The target is a bacterial ferredoxin, one of the small iron-sulfur proteins that carry electrons between enzymes; the chain modelled here may be a single domain of it: MPDPQNRVAFNVPGRWYIDASCVNCGLCPAEVPDVFRETPDGISSYVWRQPQSPQGEAACEDMAGRCPTNSIGNDGAVAITEDAAMLPRHA

The site considered lies mostly on one stretch of this chain. Loop residues Ala20, Ser21, Val23, Asn24, Cys25 and Gly26 run into a helix that contributes Leu27, Ala30 and Glu31. Around them sit Glu38 on a strand, Arg66 on another helix, and Pro68 and Thr69 in a loop. The surface is therefore mixed: small and apolar in places, with exposed backbone in its loops and a few charged side chains of both signs.

The binder is a nanobody, a single antibody domain that usually recognises its target through three loops, CDR1, CDR2 and CDR3. Both chains are numbered sequentially from their first residue. The structures and the binding outcomes described here are all computed, and none of them has been measured at the bench. The first baseline is the starting nanobody, for which the model places no contact with confidence: QVQLQESGGGLVQPGGSLRLSCAASGSTSSIILNGWYRQAPGKQRELVAAIDSNGGTYYADSVKGRFTISRDNAKNTVYLQMNSLKPEDTAVYYCTAADILYKRKYWGQGTQVTVSS

Computed backbone of the complex, before any changes:
Amino acid sequence: MPDPQNRVAFNVPGRWYIDASCVNCGLCPAEVPDVFRETPDGISSYVWRQPQSPQGEAACEDMAGRCPTNSIGNDGAVAITEDAAMLPRHA
Amino acid sequence: QVQLQESGGGLVQPGGSLRLSCAASGSTSSIILNGWYRQAPGKQRELVAAIDSNGGTYYADSVKGRFTISRDNAKNTVYLQMNSLKPEDTAVYYCTAADILYKRKYWGQGTQVTVSS
């Protein structure tokens, strides 16, 4: 199970994220380049842009099922939304 | 550690075929994905095909229907059958192996494929 508390630091905020179990196999940035990129250090993949359409969401769901290390999560917005609602940043 | 050696590249006319081979040696039991990347001059390298430990495959849109990845586990060898080759397929082709135990991706040295009339 991907862990939203263990996400790779490069992920943009949102529902989708890559966690630190990623081995950078190359599959998700190849399949869904609108959402996934390789980190600059080449160690992992990350979410650089949240999906922008229902088709993008479906592509991420499919990719999560195909990730060989099960490192793609879709519960990142629950943690971020709860944090933002309960603990306002600098406000 | 895993070592990868590509072979089978060369010069071929448009519409022709090549079969690339990627022989693996060393400790291969923790490899979870084998892949083929290509890099043309002045371009970023791209993953063109991959096969996971369950036999699931990936193909880039630019090669779907023309390229086929396969693996012979008894020989520790991954193949890329490339049919209906186009000048756009000209690149150095690299095989890769992603390792869950050592959390790294191994690379071969590459083999040149040139599609030209």

The first mutant carries Leu33Ile/Ala98Gly, one replacement in CDR1 and one in CDR3. Its binding strength seems lower than the baseline's, by prediction, so the starting sequence is kept. Neither the old side chains nor the new ones are placed reliably against the target, so the contacts offer no explanation. Both changes are modest in chemical terms: Ile33 is as greasy as Leu33, and Gly98 merely gives up a methyl group.

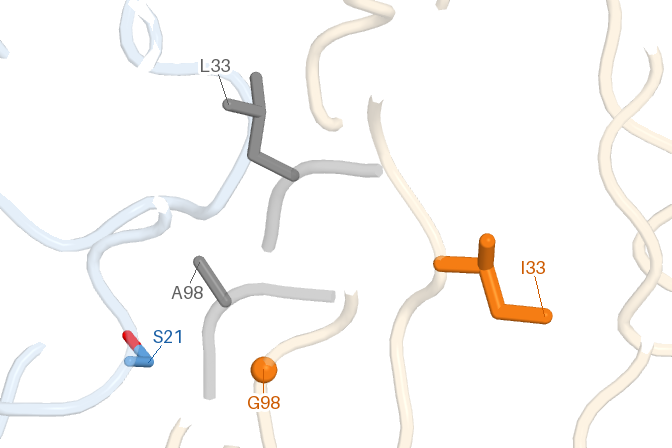
Close-up of Leu33Ile/Ala98Gly, with the old side chains in gray, the new ones in orange and the target's Ser21 in blue; the old binder is laid onto the new pose. The close-ups each come from a single predicted structure, whose polar contacts are dashed; a bond that most other predictions lack is treated as absent in the text.

The next mutant is Tyr58Phe, in CDR2. The replacement is predicted to make the nanobody bind the target better, and Phe58 is carried forward. Tyr58 has no dependable contact in the starting model, whereas Phe58 lies against the target's Leu27, Ala30 and Glu31. Losing the hydroxyl leaves a wholly apolar ring, which probably suits the greasy part of this helix.

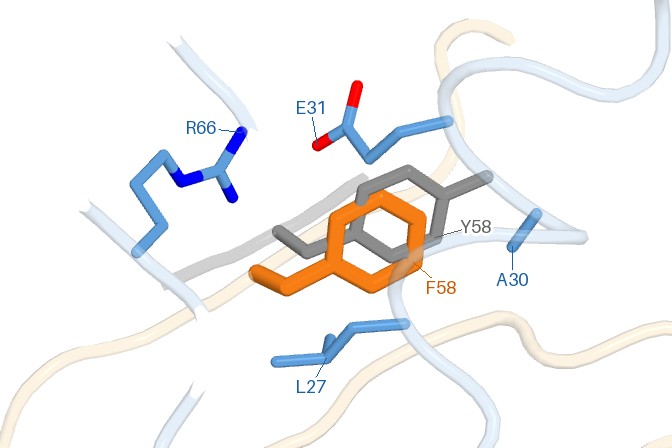
Close-up of Tyr58Phe beside the target's Leu27, Ala30, Glu31 and Arg66.

Leu33Ser/Asp52Phe changes CDR1 and CDR2 together. On the target this is a probable improvement, and a large one by prediction; both replacements enter the baseline. Leu33 had rested on the target's Cys25 and Leu27, while Ser33 only grazes Cys25. Asp52 had no lasting contact, but Phe52 covers Cys25, Leu27 and Pro68. In CDR3, Ala98 now meets Val23 and Lys105 meets Asn24. An aromatic ring plausibly suits this apolar patch better than a charged Asp, though the pair alone cannot show how much each replacement contributes.

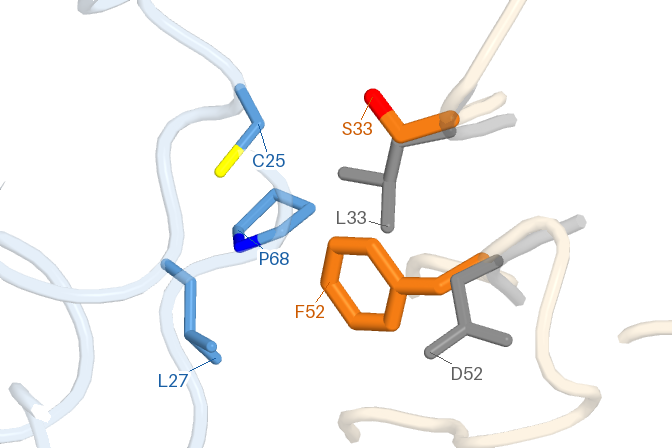
Close-up of Leu33Ser/Asp52Phe beside the target's Cys25, Leu27 and Pro68.

Phe58Thr/Lys103Leu alters CDR2 and CDR3. In this mutant, recognition of the target is predicted to be much poorer, and the baseline stands. Phe58 had covered Leu27, Ala30 and Glu31, and Lys103 had lightly touched Ala20, Ser21 and Val23; neither Thr58 nor Leu103 is placed with any confidence. Thr is smaller than Phe and Leu lacks the charge of Lys, so either loss could matter, and this mutant does not separate them.

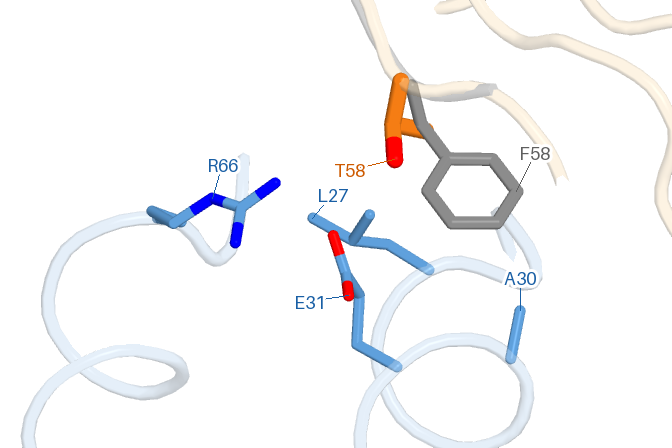
Close-up of Phe58Thr beside the target's Leu27, Ala30, Glu31 and Arg66, with the variant laid onto the earlier design's pose.

Phe58Tyr restores the original CDR2 residue, now in the company of Ser33 and Phe52. Predicted affinity for the target is maintained, and Phe58 stays in the baseline. Tyr58 makes the same contacts as Phe58, with Leu27, Ala30 and Glu31. The shared aromatic ring probably accounts for this, the hydroxyl making little difference in the present setting.

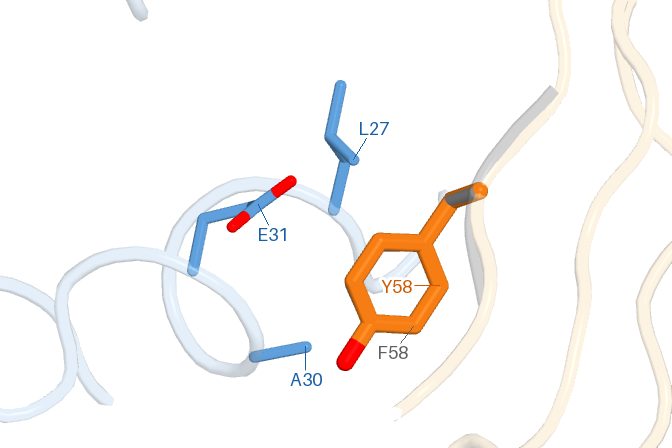
Close-up of Phe58Tyr beside the target's Leu27, Ala30 and Glu31.

Phe58Leu/Ile100Asn pairs the same CDR2 position with one in CDR3. Binding strength seems far lower than for the baseline, on the model's estimate, and neither replacement is kept. Phe58 loses its place over Leu27, Ala30 and Glu31, and Ile100 its contact with the target's Thr69; neither Leu58 nor Asn100 settles reliably. Leu is apolar but has no ring, and Asn is polar where Ile is greasy. The two effects remain entangled.

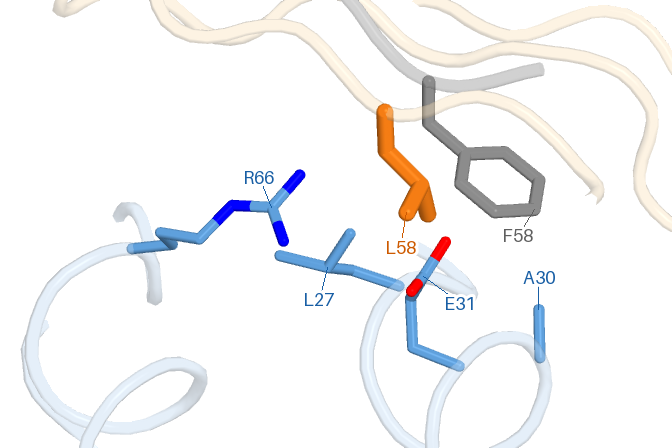
Close-up of Phe58Leu beside the target's Leu27, Ala30, Glu31 and Arg66.

Ser33Met puts a long, apolar side chain into CDR1. It is predicted to make the nanobody bind the target much worse, so Ser33 remains. The contacts alone would not suggest this, since Ser33 only brushes Cys25 while Met33 lies firmly against it. One possible reading is that the larger side chain disturbs the fit around it, although no lost contact shows this.

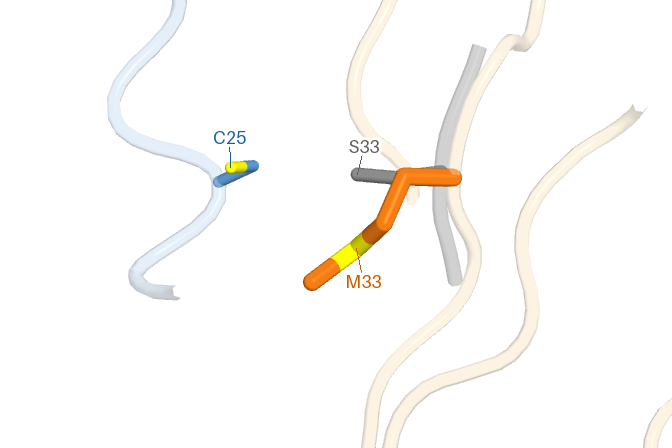
Close-up of Ser33Met beside the target's Cys25.

Asp99Glu lengthens an acidic side chain in CDR3. On the target it is a probable improvement, and Glu99 joins the baseline. The residue itself behaves as before, just touching Val23. The visible change is at Lys103, whose side chain now hydrogen-bonds to the backbone of the target's Ala20. The negative charge is preserved, and the extra length may help the loop indirectly, but the contacts do not show how.

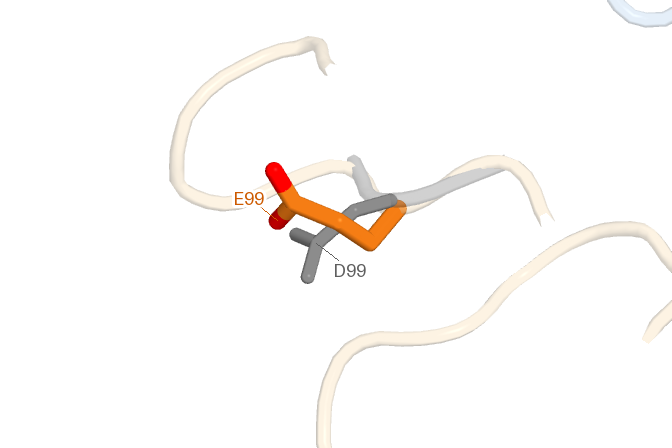
Close-up of Asp99Glu, with no target residue close enough to be drawn.

Asn34Asp introduces a negative charge in CDR1. Recognition of the target is predicted to be intact, no better and no worse, and Asn34 is retained. Neither Asn34 nor Asp34 has a steady contact with the target. Elsewhere, the backbone of Thr57 gains a hydrogen bond to Arg66, while Lys105 no longer rests on Asn24. This gain and loss may roughly offset each other.

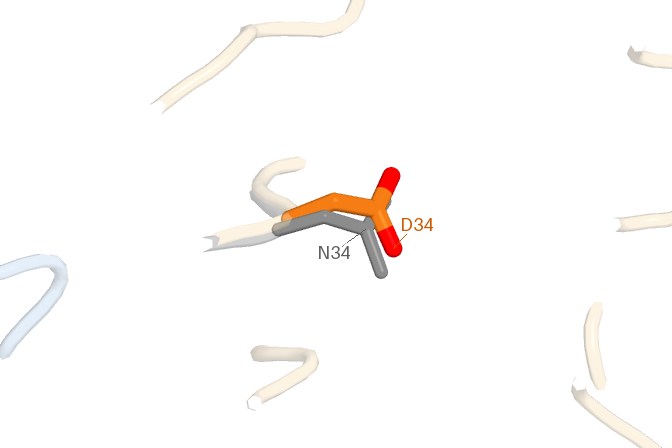
Close-up of Asn34Asp, with no target residue close enough to be drawn.

Lys103Pro acts on CDR3 alone. Predicted affinity for the target worsens greatly, and Lys103 stays. Lys103 had hydrogen-bonded to the backbone of Ala20 and lain against Val23; Pro103 has no reliable contact. Pro carries neither the charge nor the hydrogen-bonding side chain of Lys, which probably explains much of the loss.

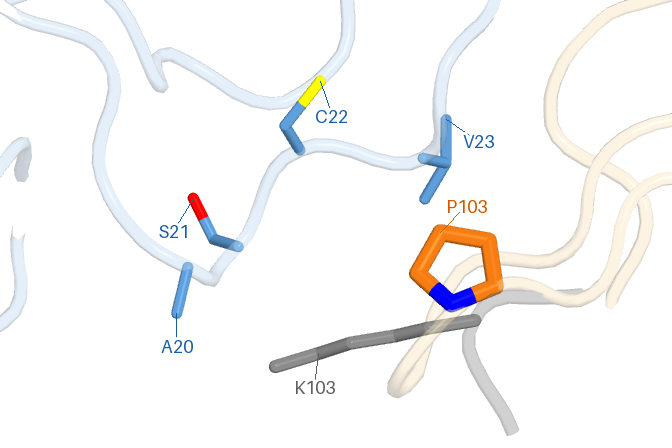
Close-up of Lys103Pro beside the target's Ala20, Ser21, Cys22 and Val23, with the variant laid onto the earlier design's pose.

Ser33Phe returns to CDR1 with an aromatic ring. Binding strength seems far lower than the baseline's, again by prediction, and Ser33 is retained. The light touch of Ser33 on Cys25 gives way to a Phe33 that the model cannot place confidently. As with Met33, the side chain is much larger than Ser, and size is a likely part of the problem.

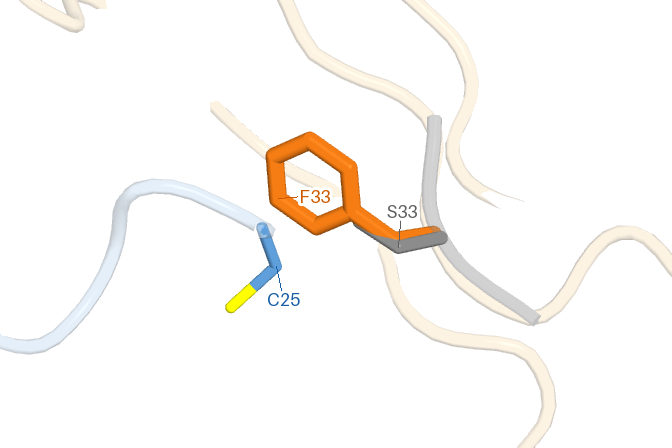
Close-up of Ser33Phe beside the target's Cys25.

Ala98Val adds a little apolar bulk in CDR3. The replacement is predicted to make the nanobody bind the target much worse, and the baseline keeps Ala98. Both side chains lie against the target's Val23, so the listed contacts do not explain the fall. The added bulk may fit poorly here, but that is only an inference.

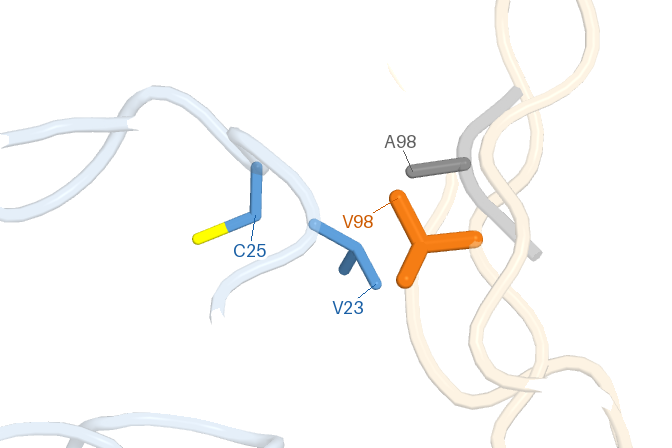
Close-up of Ala98Val beside the target's Val23 and Cys25.

Lys105Leu exchanges a charged CDR3 side chain for an apolar one. On the target this is a probable impairment, and a large one; Lys105 remains. Lys105 both rests on Asn24 and hydrogen-bonds through its side chain to that residue's backbone, whereas Leu105 finds no dependable position. Leu cannot form such a hydrogen bond, which is a likely reason for the loss.

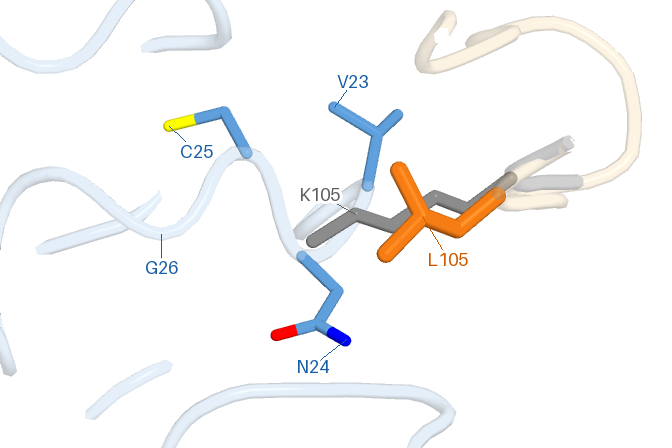
Close-up of Lys105Leu beside the target's Val23, Asn24, Cys25 and Gly26, with the variant laid onto the earlier design's pose.

Phe52Tyr keeps the ring in CDR2 and adds a hydroxyl. In this mutant, recognition of the target is predicted to be poorer, so Phe52 is kept. Tyr52 still covers Cys25, Leu27 and Pro68, exactly as Phe52 does, and the contacts therefore do not reveal the cause. The added polarity may be unwelcome against this apolar patch.

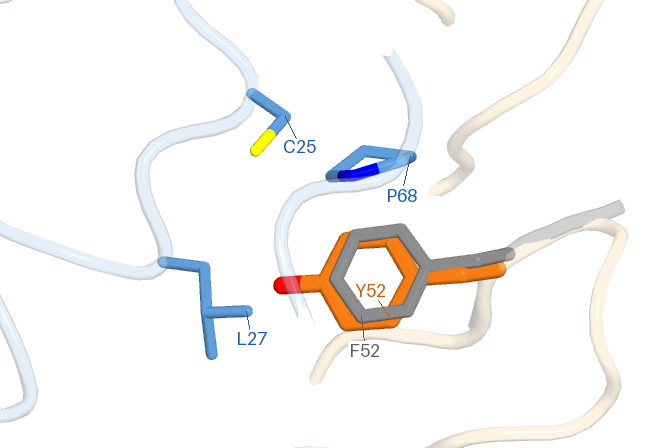
Close-up of Phe52Tyr beside the target's Cys25, Leu27 and Pro68.

Glu99Leu removes the acidic group from CDR3. Predicted affinity for the target worsens sharply, and Glu99 stays in the baseline. Glu99 had only skimmed Val23, and Leu99 has no trustworthy contact at all. So slight a touch hardly accounts for so large a change; the loss of the negative charge may matter in some way the contacts do not show.

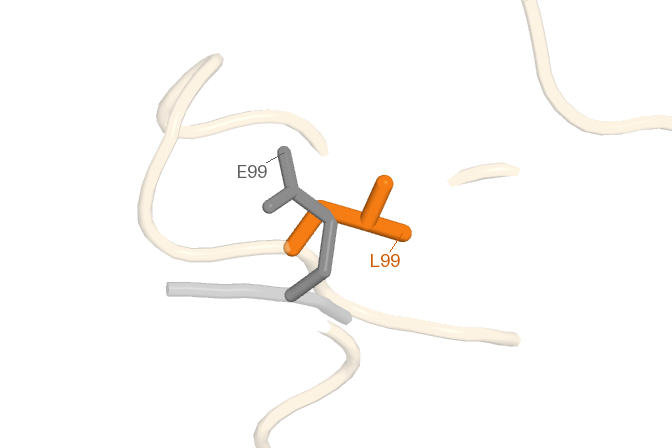
Close-up of Glu99Leu, with no target residue close enough to be drawn.

Phe58Asn tests a small polar side chain in CDR2, this time with nothing else altered. Binding strength seems far lower than for the baseline, as modelled, and Phe58 is retained. The contacts of Phe58 with Leu27, Ala30 and Glu31 are not replaced by any that the model trusts. Asn offers neither a ring nor a greasy surface, which probably explains the result.

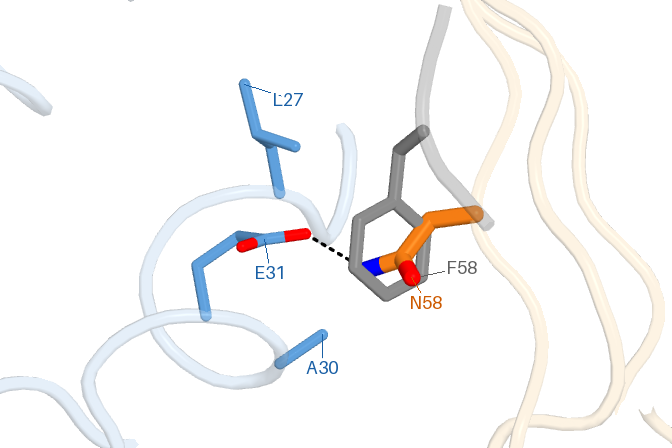
Close-up of Phe58Asn beside the target's Leu27, Ala30 and Glu31.

Phe52Asn makes a similar exchange at the other CDR2 aromatic. It is predicted to make the nanobody bind the target much worse, and Phe52 remains. Asn52 keeps only Pro68 of the three residues that Phe52 covers, giving up Cys25 and Leu27, and Lys105 in CDR3 also leaves Asn24. A smaller, polar side chain probably cannot cover the same apolar surface.

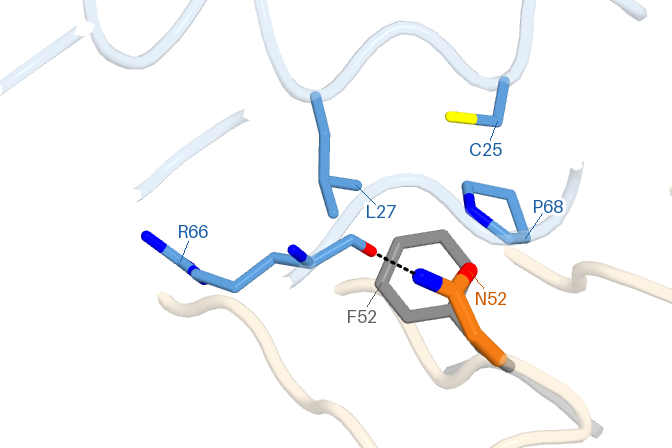
Close-up of Phe52Asn beside the target's Cys25, Leu27, Arg66 and Pro68.

Ile32Leu/Thr57Tyr combines a subtle change in CDR1 with a bulky one in CDR2. On the target it is a probable impairment, again large, and neither replacement is adopted. Ile32 had rested on Pro68 and Thr57 had lightly touched Arg66; neither Leu32 nor Tyr57 is confidently placed. Tyr is much larger than Thr, while Leu and Ile differ only in shape, but the pair does not show which change does the harm.

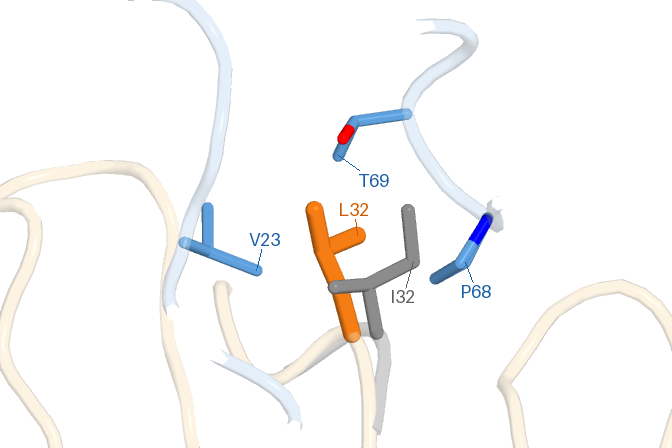
Close-up of Ile32Leu beside the target's Val23, Pro68 and Thr69.

The best design overall is thus the baseline that carries Ser33, Phe52, Phe58 and Glu99, and it is predicted to bind far better than the starting nanobody: QVQLQESGGGLVQPGGSLRLSCAASGSTSSIISNGWYRQAPGKQRELVAAIFSNGGTFYADSVKGRFTISRDNAKNTVYLQMNSLKPEDTAVYYCTAAEILYKRKYWGQGTQVTVSS

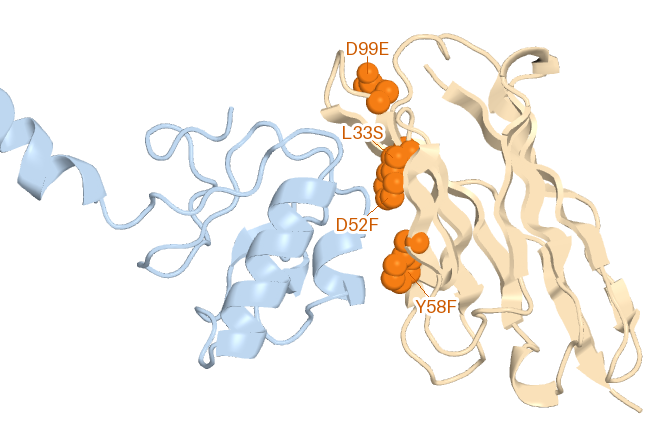
The whole final complex, with the target in pale blue, the binder in pale orange and the side chains that differ from the start as orange spheres.

Its modelled interface, held with moderate confidence, rests on all three loops and part of the framework. The framework contributes Arg45, which forms a salt bridge with the target's Glu38, and Leu47, which lies against Gly26 and Ala30. Neither was varied, so their importance is untested.

For this target, the predictions favor two aromatic residues in CDR2. Position 52 wants Phe, over Cys25, Leu27 and Pro68; Tyr is predicted to be weaker there and Asn much weaker. Position 58 wants an aromatic ring over Leu27, Ala30 and Glu31. Phe and Tyr are predicted to be equivalent there once Ser33 and Phe52 are present, while Asn is strongly disfavored. Thr and Leu also accompany large predicted losses, but only in paired mutants.

In CDR3, the predictions favor Lys at 103 and 105, where the side chains reach the backbone of Ala20 and Asn24. Pro at 103 and Leu at 105 are both strongly disfavored. Position 99 appears to want an acid, with Glu preferred to Asp and Leu to be avoided, although its contacts do not say why. Position 98 is best left as Ala, since Val is predicted to cost a great deal; Gly was tried only alongside another change.

In CDR1, position 33 favors small Ser over bulky Met or Phe, even where the larger side chain gains contact. Position 34 tolerates either Asn or Asp. Ile32, against Pro68, and Ile100, against Thr69, are sensible to keep, but they were replaced only in pairs, so their separate value remains uncertain. In sum, the predictions favor aromatic rings over the apolar patch, Lys beside the exposed loop backbone and small side chains at positions 33 and 98. They advise against polar replacements of the CDR2 aromatics, loss of the CDR3 charges and added bulk where the fit seems close.